# Tuning a minibinder against a DUF7674 domain-containing protein

A tyrosine on one of the target's helices was the landmark of this site, offering a ring to pack against and a hydroxyl for hydrogen bonding amid several leucines and polar residues. The target was a DUF7674 domain-containing protein from Chitinophagaceae, and its partner was a 74-residue minibinder.

Target sequence: MITRYEVPVLLKATIPDLQQTCMPAKASLEIYVAMNSFTDLTRHAVEDHNMNLAKRCFTLAEKLYREGDSLVKLLIENCFVYSFSLFMPKDRHEMLIVESMIPASLYNLYVKQVSASGC

Starting binder: QNFLVKKIVLELFKAIKRKFGKDYPEFAPAYSQLEQMIENGASFEEIKEALEKFKKELGEEMSEYIDVLIEILD

Co-folded model of the target and the binder:
Amino acid sequence: MITRYEVPVLLKATIPDLQQTCMPAKASLEIYVAMNSFTDLTRHAVEDHNMNLAKRCFTLAEKLYREGDSLVKLLIENCFVYSFSLFMPKDRHEMLIVESMIPASLYNLYVKQVSASGC
Amino acid sequence: QNFLVKKIVLELFKAIKRKFGKDYPEFAPAYSQLEQMIENGASFEEIKEALEKFKKELGEEMSEYIDVLIEILD
Repeated sequence: MITRYEVPVLLKATIPDLQQTCMPAKASLEIYVAMNSFTDLTRHAVEDHNMNLAKRCFTLAEKLYREGDSLVKLLIENCFVYSFSLFMPKDRHEMLIVESMIPASLYNLYVKQVSASGC
Repeated sequence: QNFLVKKIVLELFKAIKRKFGKDYPEFAPAYSQLEQMIENGASFEEIKEALEKFKKELGEEMSEYIDVLIEILD
């Protein structure tokens, strides 16, 4: 099980681009800051067509969802996956390319969220 | 600083509400109350007390998520 306290270190070790992220003094908040930075980096990777980085980010997110503690799972589902609407292209062809990079378990969460919100 | 922590707690509560709110509609009025308390300048202790009261209505799984929020306010 990957704990909320291991996630900031794990993200920085796996995704070197995140090593610049500043952490708050309060340790219980580190996971929130780290997750937001990770989410933002993933969005930028998709927008910039950095497919290698984007796929690496999605693969790590799926691992965190599968193996994370209850807070880690919550943040992946409700912060990371919830952000997909910000970068999902409107063009069908481009949308299919982005969807092909997203692991099935995370994509299923996204689809459920879109259906439930009535958006 | 204290306001930022309260805003983070509110955003995390919103995430919990997105996860469980369909099956437990009590999350919606609890979120609205928490939001109003924070906007009105409620202290960490007042917010923790409200979260403890709400937790009593919940099962074990959902209570664990609320405990995380209380820990952030400690």

Every structure and every change in binding described here was predicted, not measured.

The binder presented helices 1 and 4 to the target. Helix 1 ran past target L29, Y32, L74, E77, N78 and Y82, while helix 4 met target Y5, K26, S70, L71 and L74. A script chose the substitutions and applied them to the best design so far, called the template below.

## Design 1: I8W and K22F

In helix 1, binder I8 rested against target L29 and Y32, while K22 grazed target A116. The variant was predicted to bind on par with the template, which stayed in place. W8 kept both partners and added target S28, and F22 found no lasting contact. Position 8 apparently had room for a large ring, though the pair brought no net benefit.

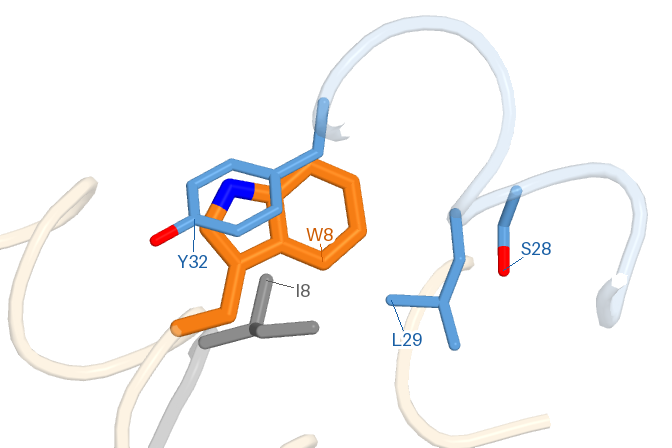
I8W beside target S28, L29 and Y32, with the old side chain gray, the new one orange and target residues blue. Dashes in these pictures mark polar contacts in a single prediction; the description keeps to bonds found in a majority of the models.

## Design 2: E11R, L12P, R18Q and Y65E

Binder E11 brushed target Y32, and L12 packed against it. R18 hydrogen-bonded to the target N78 backbone and leaned on Y82, while binder Y65 covered target S70 and L74. Once these substitutions were made, the predicted interaction was severely undermined. No reliable pose emerged. Proline may have disrupted helix 1, but its effect could not be separated from the others.

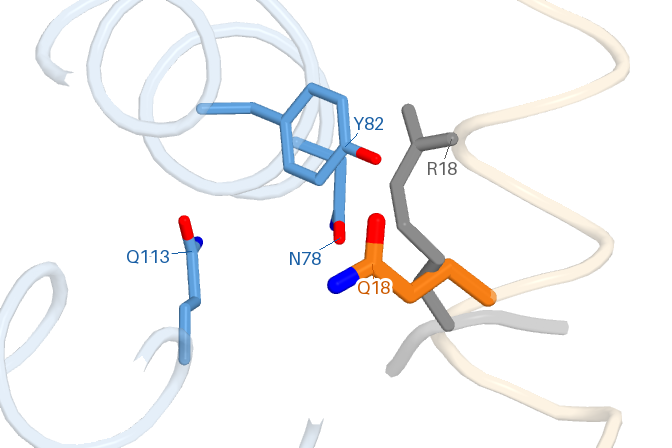
R18Q with target N78, Y82 and Q113.

## Design 3: K19F and E71R

Binder K19 formed a salt bridge with target E77, and binder E71 hydrogen-bonded to target Y5. Set against the template, this variant was a far weaker predicted binder and could not be placed confidently. One possible cause was the new positive charge near target R4.

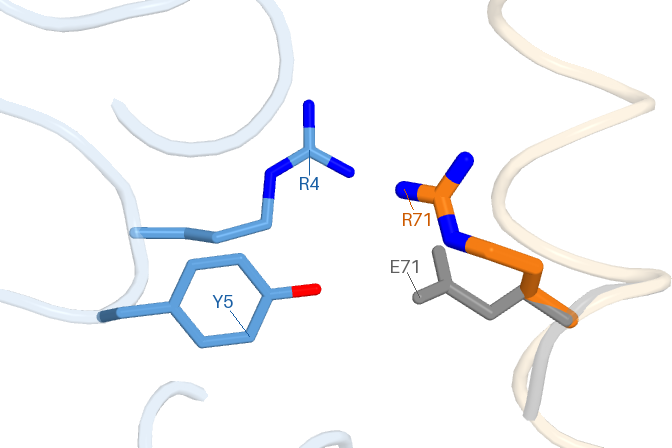
E71R laid onto the earlier design's pose, with target R4 and Y5.

## Design 4: K22L and L73S

Binder K22 and L73 only skimmed target A116 and K26, respectively. Computed binding was about level with the template, so neither substitution was kept. L22 had no steady partner and S73 still skimmed target K26. Elsewhere, packing was gained on target L29 and Y32 and lost between binder A15 and target N78. Both substituted positions seemed peripheral.

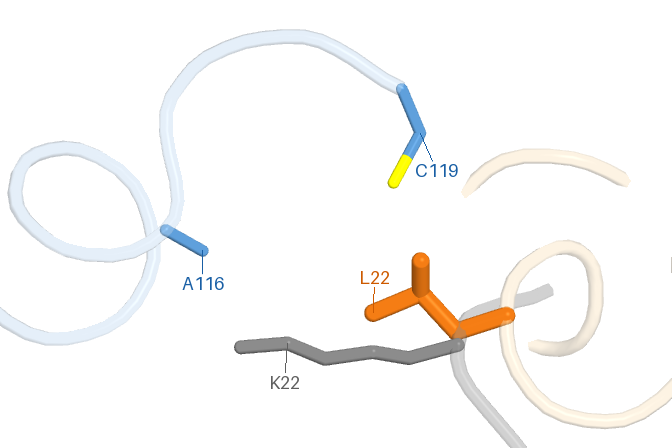
K22L near target A116 and C119.

## Design 5: R18Y and I72Y

Binder R18 engaged target N78 and Y82, and the backbone of I72 hydrogen-bonded to target K26. With both tyrosines installed, the modelled interaction was greatly weakened. The pose was uncertain, though losing arginine's hydrogen bond or crowding the end of helix 4 could have contributed.

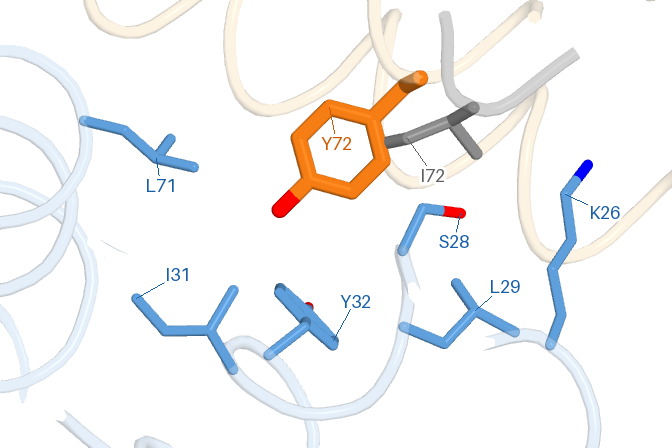
I72Y among target K26, S28, L29, I31, Y32 and L71.

## Design 6: I8L, A15F, R18Y and I72Q

Binder I8 lay against target L29 and Y32, A15 against target L74 and N78, and R18 against target N78 and Y82. The I72 backbone bonded to target K26. The variant was a weaker predicted binder than the template. With no trustworthy pose, the contacts offered no explanation.

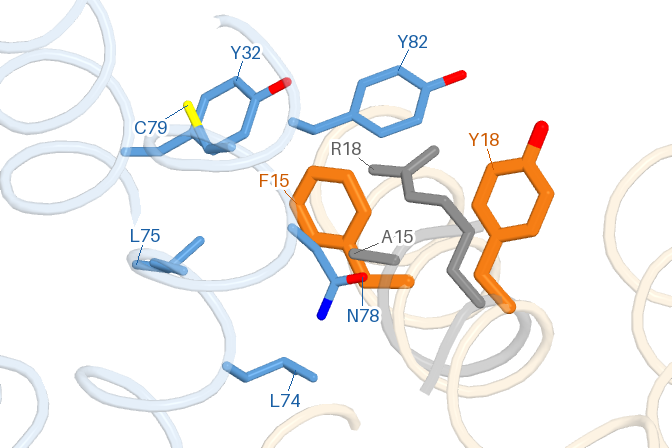
A15F and R18Y with target Y32, L74, N78 and Y82.

## Design 7: E71D

Binder E71, late in helix 4, reached to target Y5 for a hydrogen bond. The aspartate version was predicted to bind far more tightly and became the template.

D71 hydrogen-bonded to target S28 and made a backbone hydrogen bond to target K26. Its neighbor I72 gave up its own bond to that lysine and settled against target S28 and L29, while binder A15 eased off target N78. Aspartate has glutamate's charge with one less methylene, so the gain probably came from geometry, with the shorter side chain letting the helix end seat better.

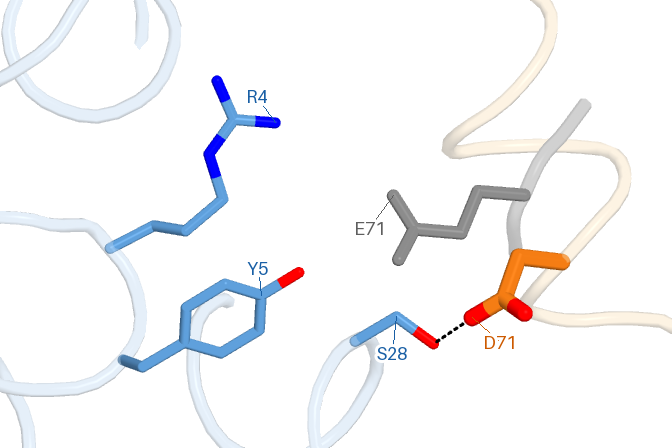
E71D with target R4, Y5 and S28.

## Design 8: F20M, Y65H, V68I and D74T

Binder F20 grazed target L74, Y65 covered target S70 and L74, and V68 met target L71. The terminal D74 made a backbone hydrogen bond to target K26. Together, the substitutions sharply undermined the predicted interaction.

I68 still met target L71, but H65 retained only target L74, M20 had no steady contact and T74 lost the backbone bond. Binder E64 also lost a salt bridge to target R4, and D71 and I72 let go of target S28. Helix 4 seemed to have loosened broadly.

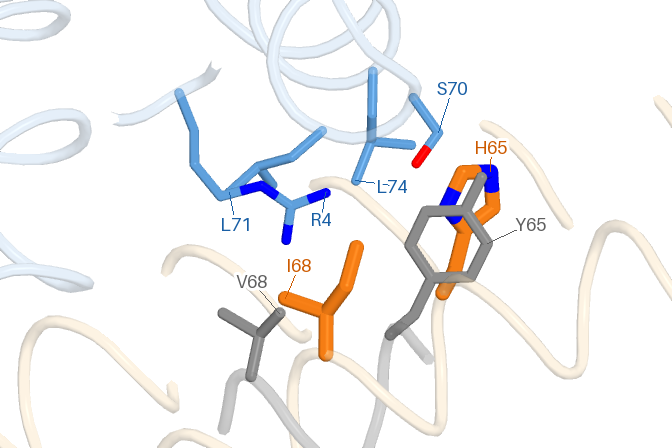
V68I and Y65H with target R4, S70, L71 and L74.

## Design 9: L12I

Binder L12 sat against target Y32. Compared with the template, the isoleucine variant was a weaker predicted binder. I12 still touched the tyrosine, and helix 1 even gained packing on target Y32 and L74, but binder D74 lost its bond to target K26. Branching closer to the backbone may have shifted how the binder sat.

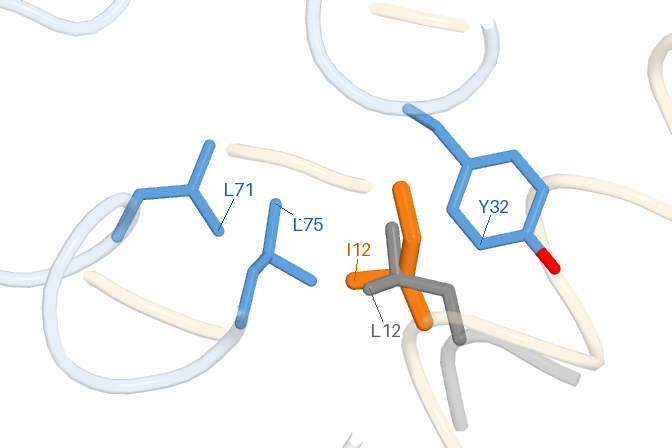
L12I with target Y32, L71 and L75.

## Design 10: I8L

Binder I8 contacted target L29 and Y32. With leucine there, binding was expected to be far looser than the template's. L8 kept both contacts, yet binder L12 came off target Y32 and K19 came off target L74. Binder R18 traded its bond to the target N78 backbone for another to that residue, which A15 now packed against. A change of shape alone had apparently been felt along helix 1.

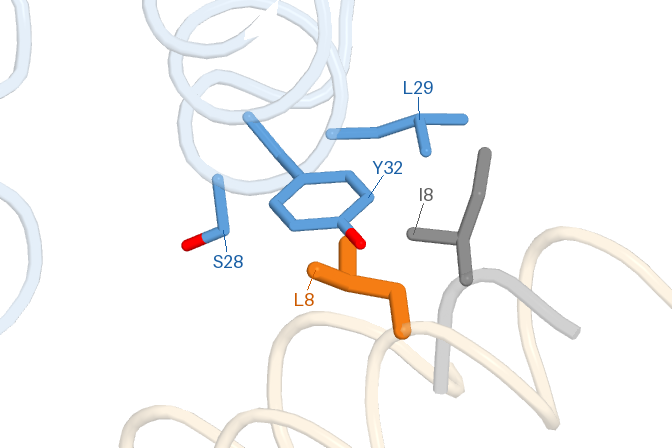
I8L with target S28, L29 and Y32.

## Design 11: I16A, F20E, V68I and I72V

Binder I16 and, marginally, F20 touched target L74. V68 met target L71, and I72 lay on target S28 and L29. After these changes, the computed interaction was much weaker, with no dependable pose. Trimming nonpolar side chains and putting a charge near a leucine plausibly spoiled the hydrophobic fit.

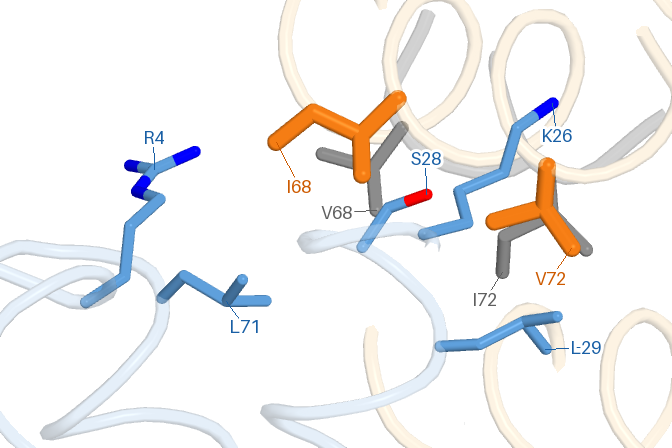
I72V and V68I laid onto the earlier design's pose, with target S28, L29 and L71.

## Design 12: L12V, E64R, D71H and I72F

Binder L12 touched target Y32, E64 bonded to target R4 and S70, and D71 and I72 together held target K26, S28 and L29. This variant was a far poorer predicted binder than the template, and its placement was unresolved. Reversing the charge opposite target R4 was one suspect, and removing the aspartate was another.

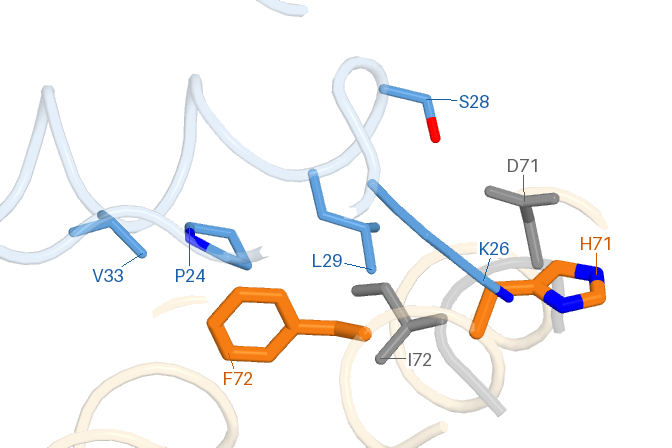
I72F and D71H with target P24, K26, S28, L29 and V33.

## Design 13: K19Q, E64M, Y65F and D74V

Binder K19 and E64 formed salt bridges with target E77 and R4, respectively. Y65 lay on target S70 and L74, and the binder D74 backbone bonded to target K26. Predicted binding was far looser than for the template, and no convincing pose was found. Removing both salt bridges at once may have been costly.

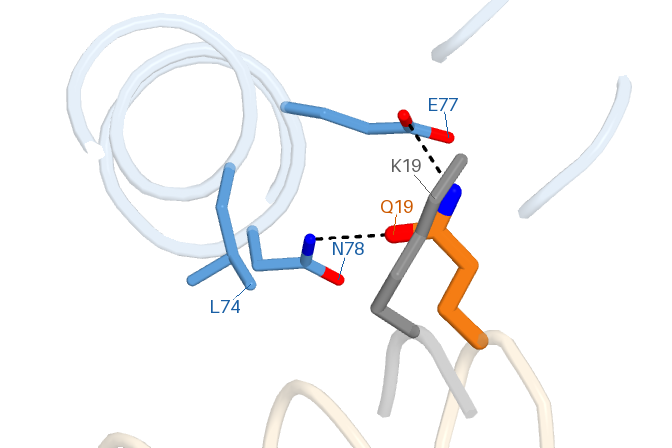
K19Q with target L74, E77 and N78.

## Design 14: V5I, F20Y, V68L and D71Y

Binder V5 and F20 lightly touched target L29 and L74, respectively. V68 met target L71, and D71 bonded to target K26 and S28. These substitutions badly undermined the modelled interaction and left the pose uncertain. A bulky ring replacing the short aspartate was a plausible cause, though it was not tested alone.

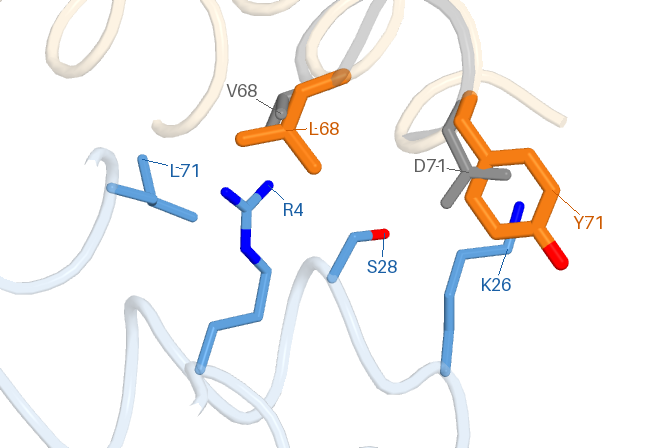
D71Y and V68L laid onto the earlier design's pose, with target R4, K26, S28 and L71.

## Design 15: K19Q and V68H

Binder K19 leaned on target L74 and paired with E77, while binder V68 packed only against target L71. Set against the template, this variant was a far stronger predicted binder, and both substitutions were carried forward.

Q19 stayed on target L74 and exchanged the salt bridge for a hydrogen bond to target N78. H68 kept target L71, packed against S28, and hydrogen-bonded to target R4 and the S28 backbone. Binder E11, Y65 and D71 also gained packing. Histidine can both pack and hydrogen-bond, which probably suited this partly polar patch, but the credit belonged to the pair. The salt bridge to target E77 was evidently dispensable here.

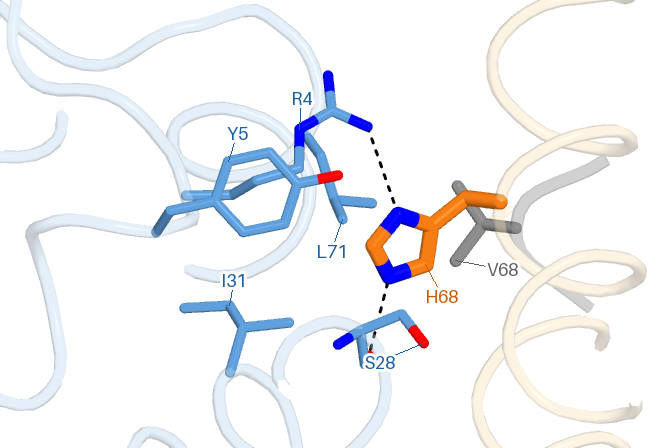
V68H with target R4, Y5, S28, I31 and L71.

## Design 16: A15S

Binder A15 made only glancing contact with target L74, N78 and C79. The serine variant was predicted to bind far more loosely than the template and had no reliable pose. Serine favors helices less than alanine does, and its hydroxyl may have been buried without a partner.

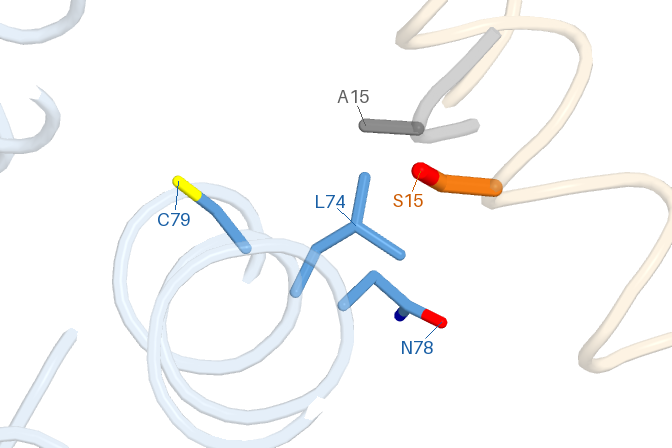
A15S with target L74, N78 and C79.

## Design 17: I8N, E11G, F20Y and G41K

In the template, I8 touched target L29 and Y32, E11 lay on target Y32, and F20 on target L74. Binder G41 sat in a loop with no steady target contact. Once these substitutions were made, the predicted interaction was strengthened, and this design became the template.

N8 and Y20 kept their predecessors' partners, K41 stayed unengaged, and binder V5 gained packing on target L29. The G11 backbone hydrogen-bonded to target Y32. Removing a side chain may have let that tyrosine approach the helix, although no design isolated this change.

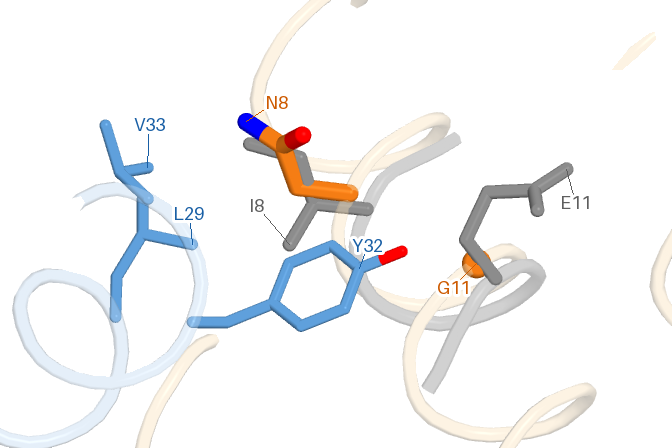
I8N and E11G with target L29, Y32 and V33.

## Design 18: L12I, A15G, E64Q and I72V

Binder L12 met target Y32, and A15 skimmed target L74, L75, N78 and C79. E64 bonded to target R4 and S70, and I72 rested on target S28 and L29. The variant was a much weaker predicted binder than the template, without a credible pose. L12I had already hurt alone, and a helix-loosening glycine or the lost negative charge could have added to that.

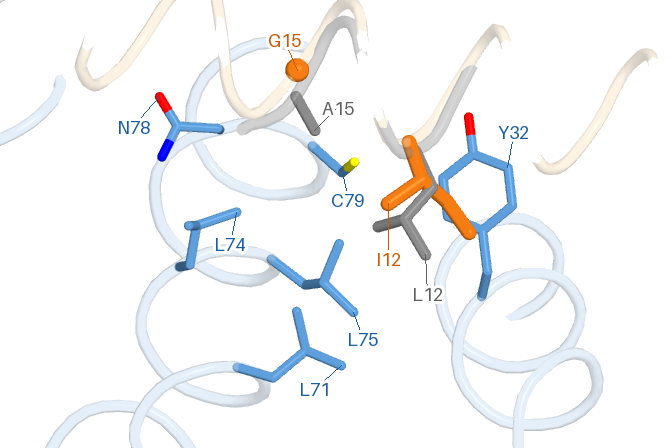
L12I and A15G laid onto the earlier design's pose, with target Y32, L74, L75 and N78.

## Design 19: R18A

Binder R18 hydrogen-bonded to the target N78 backbone and packed against target N78 and Y82. Computed binding was far looser with alanine, so the template stood. The binder adopted a different pose, in which A18 merely brushed target L74. The long arginine had probably helped hold helix 1 in register.

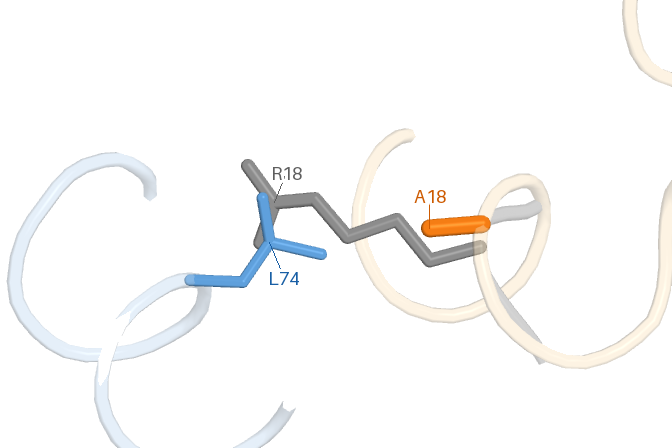
R18A near target L74, with the old binder laid onto the new pose.

## The final design

Design 17 was the best overall, with a confidently modelled interface and far better predicted binding than the start. It carried I8N, E11G, K19Q, F20Y, G41K, V68H and E71D.

Final binder: QNFLVKKNVLGLFKAIKRQYGKDYPEFAPAYSQLEQMIENKASFEEIKEALEKFKKELGEEMSEYIDHLIDILD

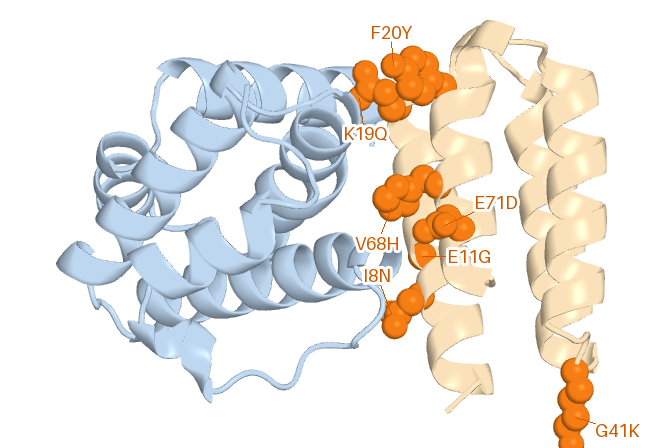
The final complex, with the target pale blue, the binder pale orange and side chains that differ from the start as orange spheres.

## What this target wanted from a binder

On helix 4, the predictions favored polar groups of the right reach set among packing residues. The clearest case was a short aspartate at binder position 71, bonding to target K26 and S28. Around it, binder H68 bridged target R4, S28 and L71, acidic E64 paired with target R4, aromatic Y65 covered target S70, L71 and L74, and aliphatic I72 met target S28 and L29. Support for those neighbors came only from combined substitutions.

On helix 1, single substitutions favored leucine over isoleucine at position 12 against target Y32, alanine over serine at 15, and arginine over alanine at 18 against target N78 and Y82. Binder I16, Q19 and Y20 gathered on target L74, with Q19 also bonding to target N78, and G11 offered its backbone to target Y32. Position 8 accepted tryptophan or asparagine alongside other changes, yet fared badly with leucine alone.

The predictions argued against treating leucine and isoleucine as interchangeable, or assuming that a lightly touching residue such as binder A15 was free to vary. More tentatively, they disfavored proline in helix 1, positive charge facing target R4, and bulky rings at binder positions 71 and 72.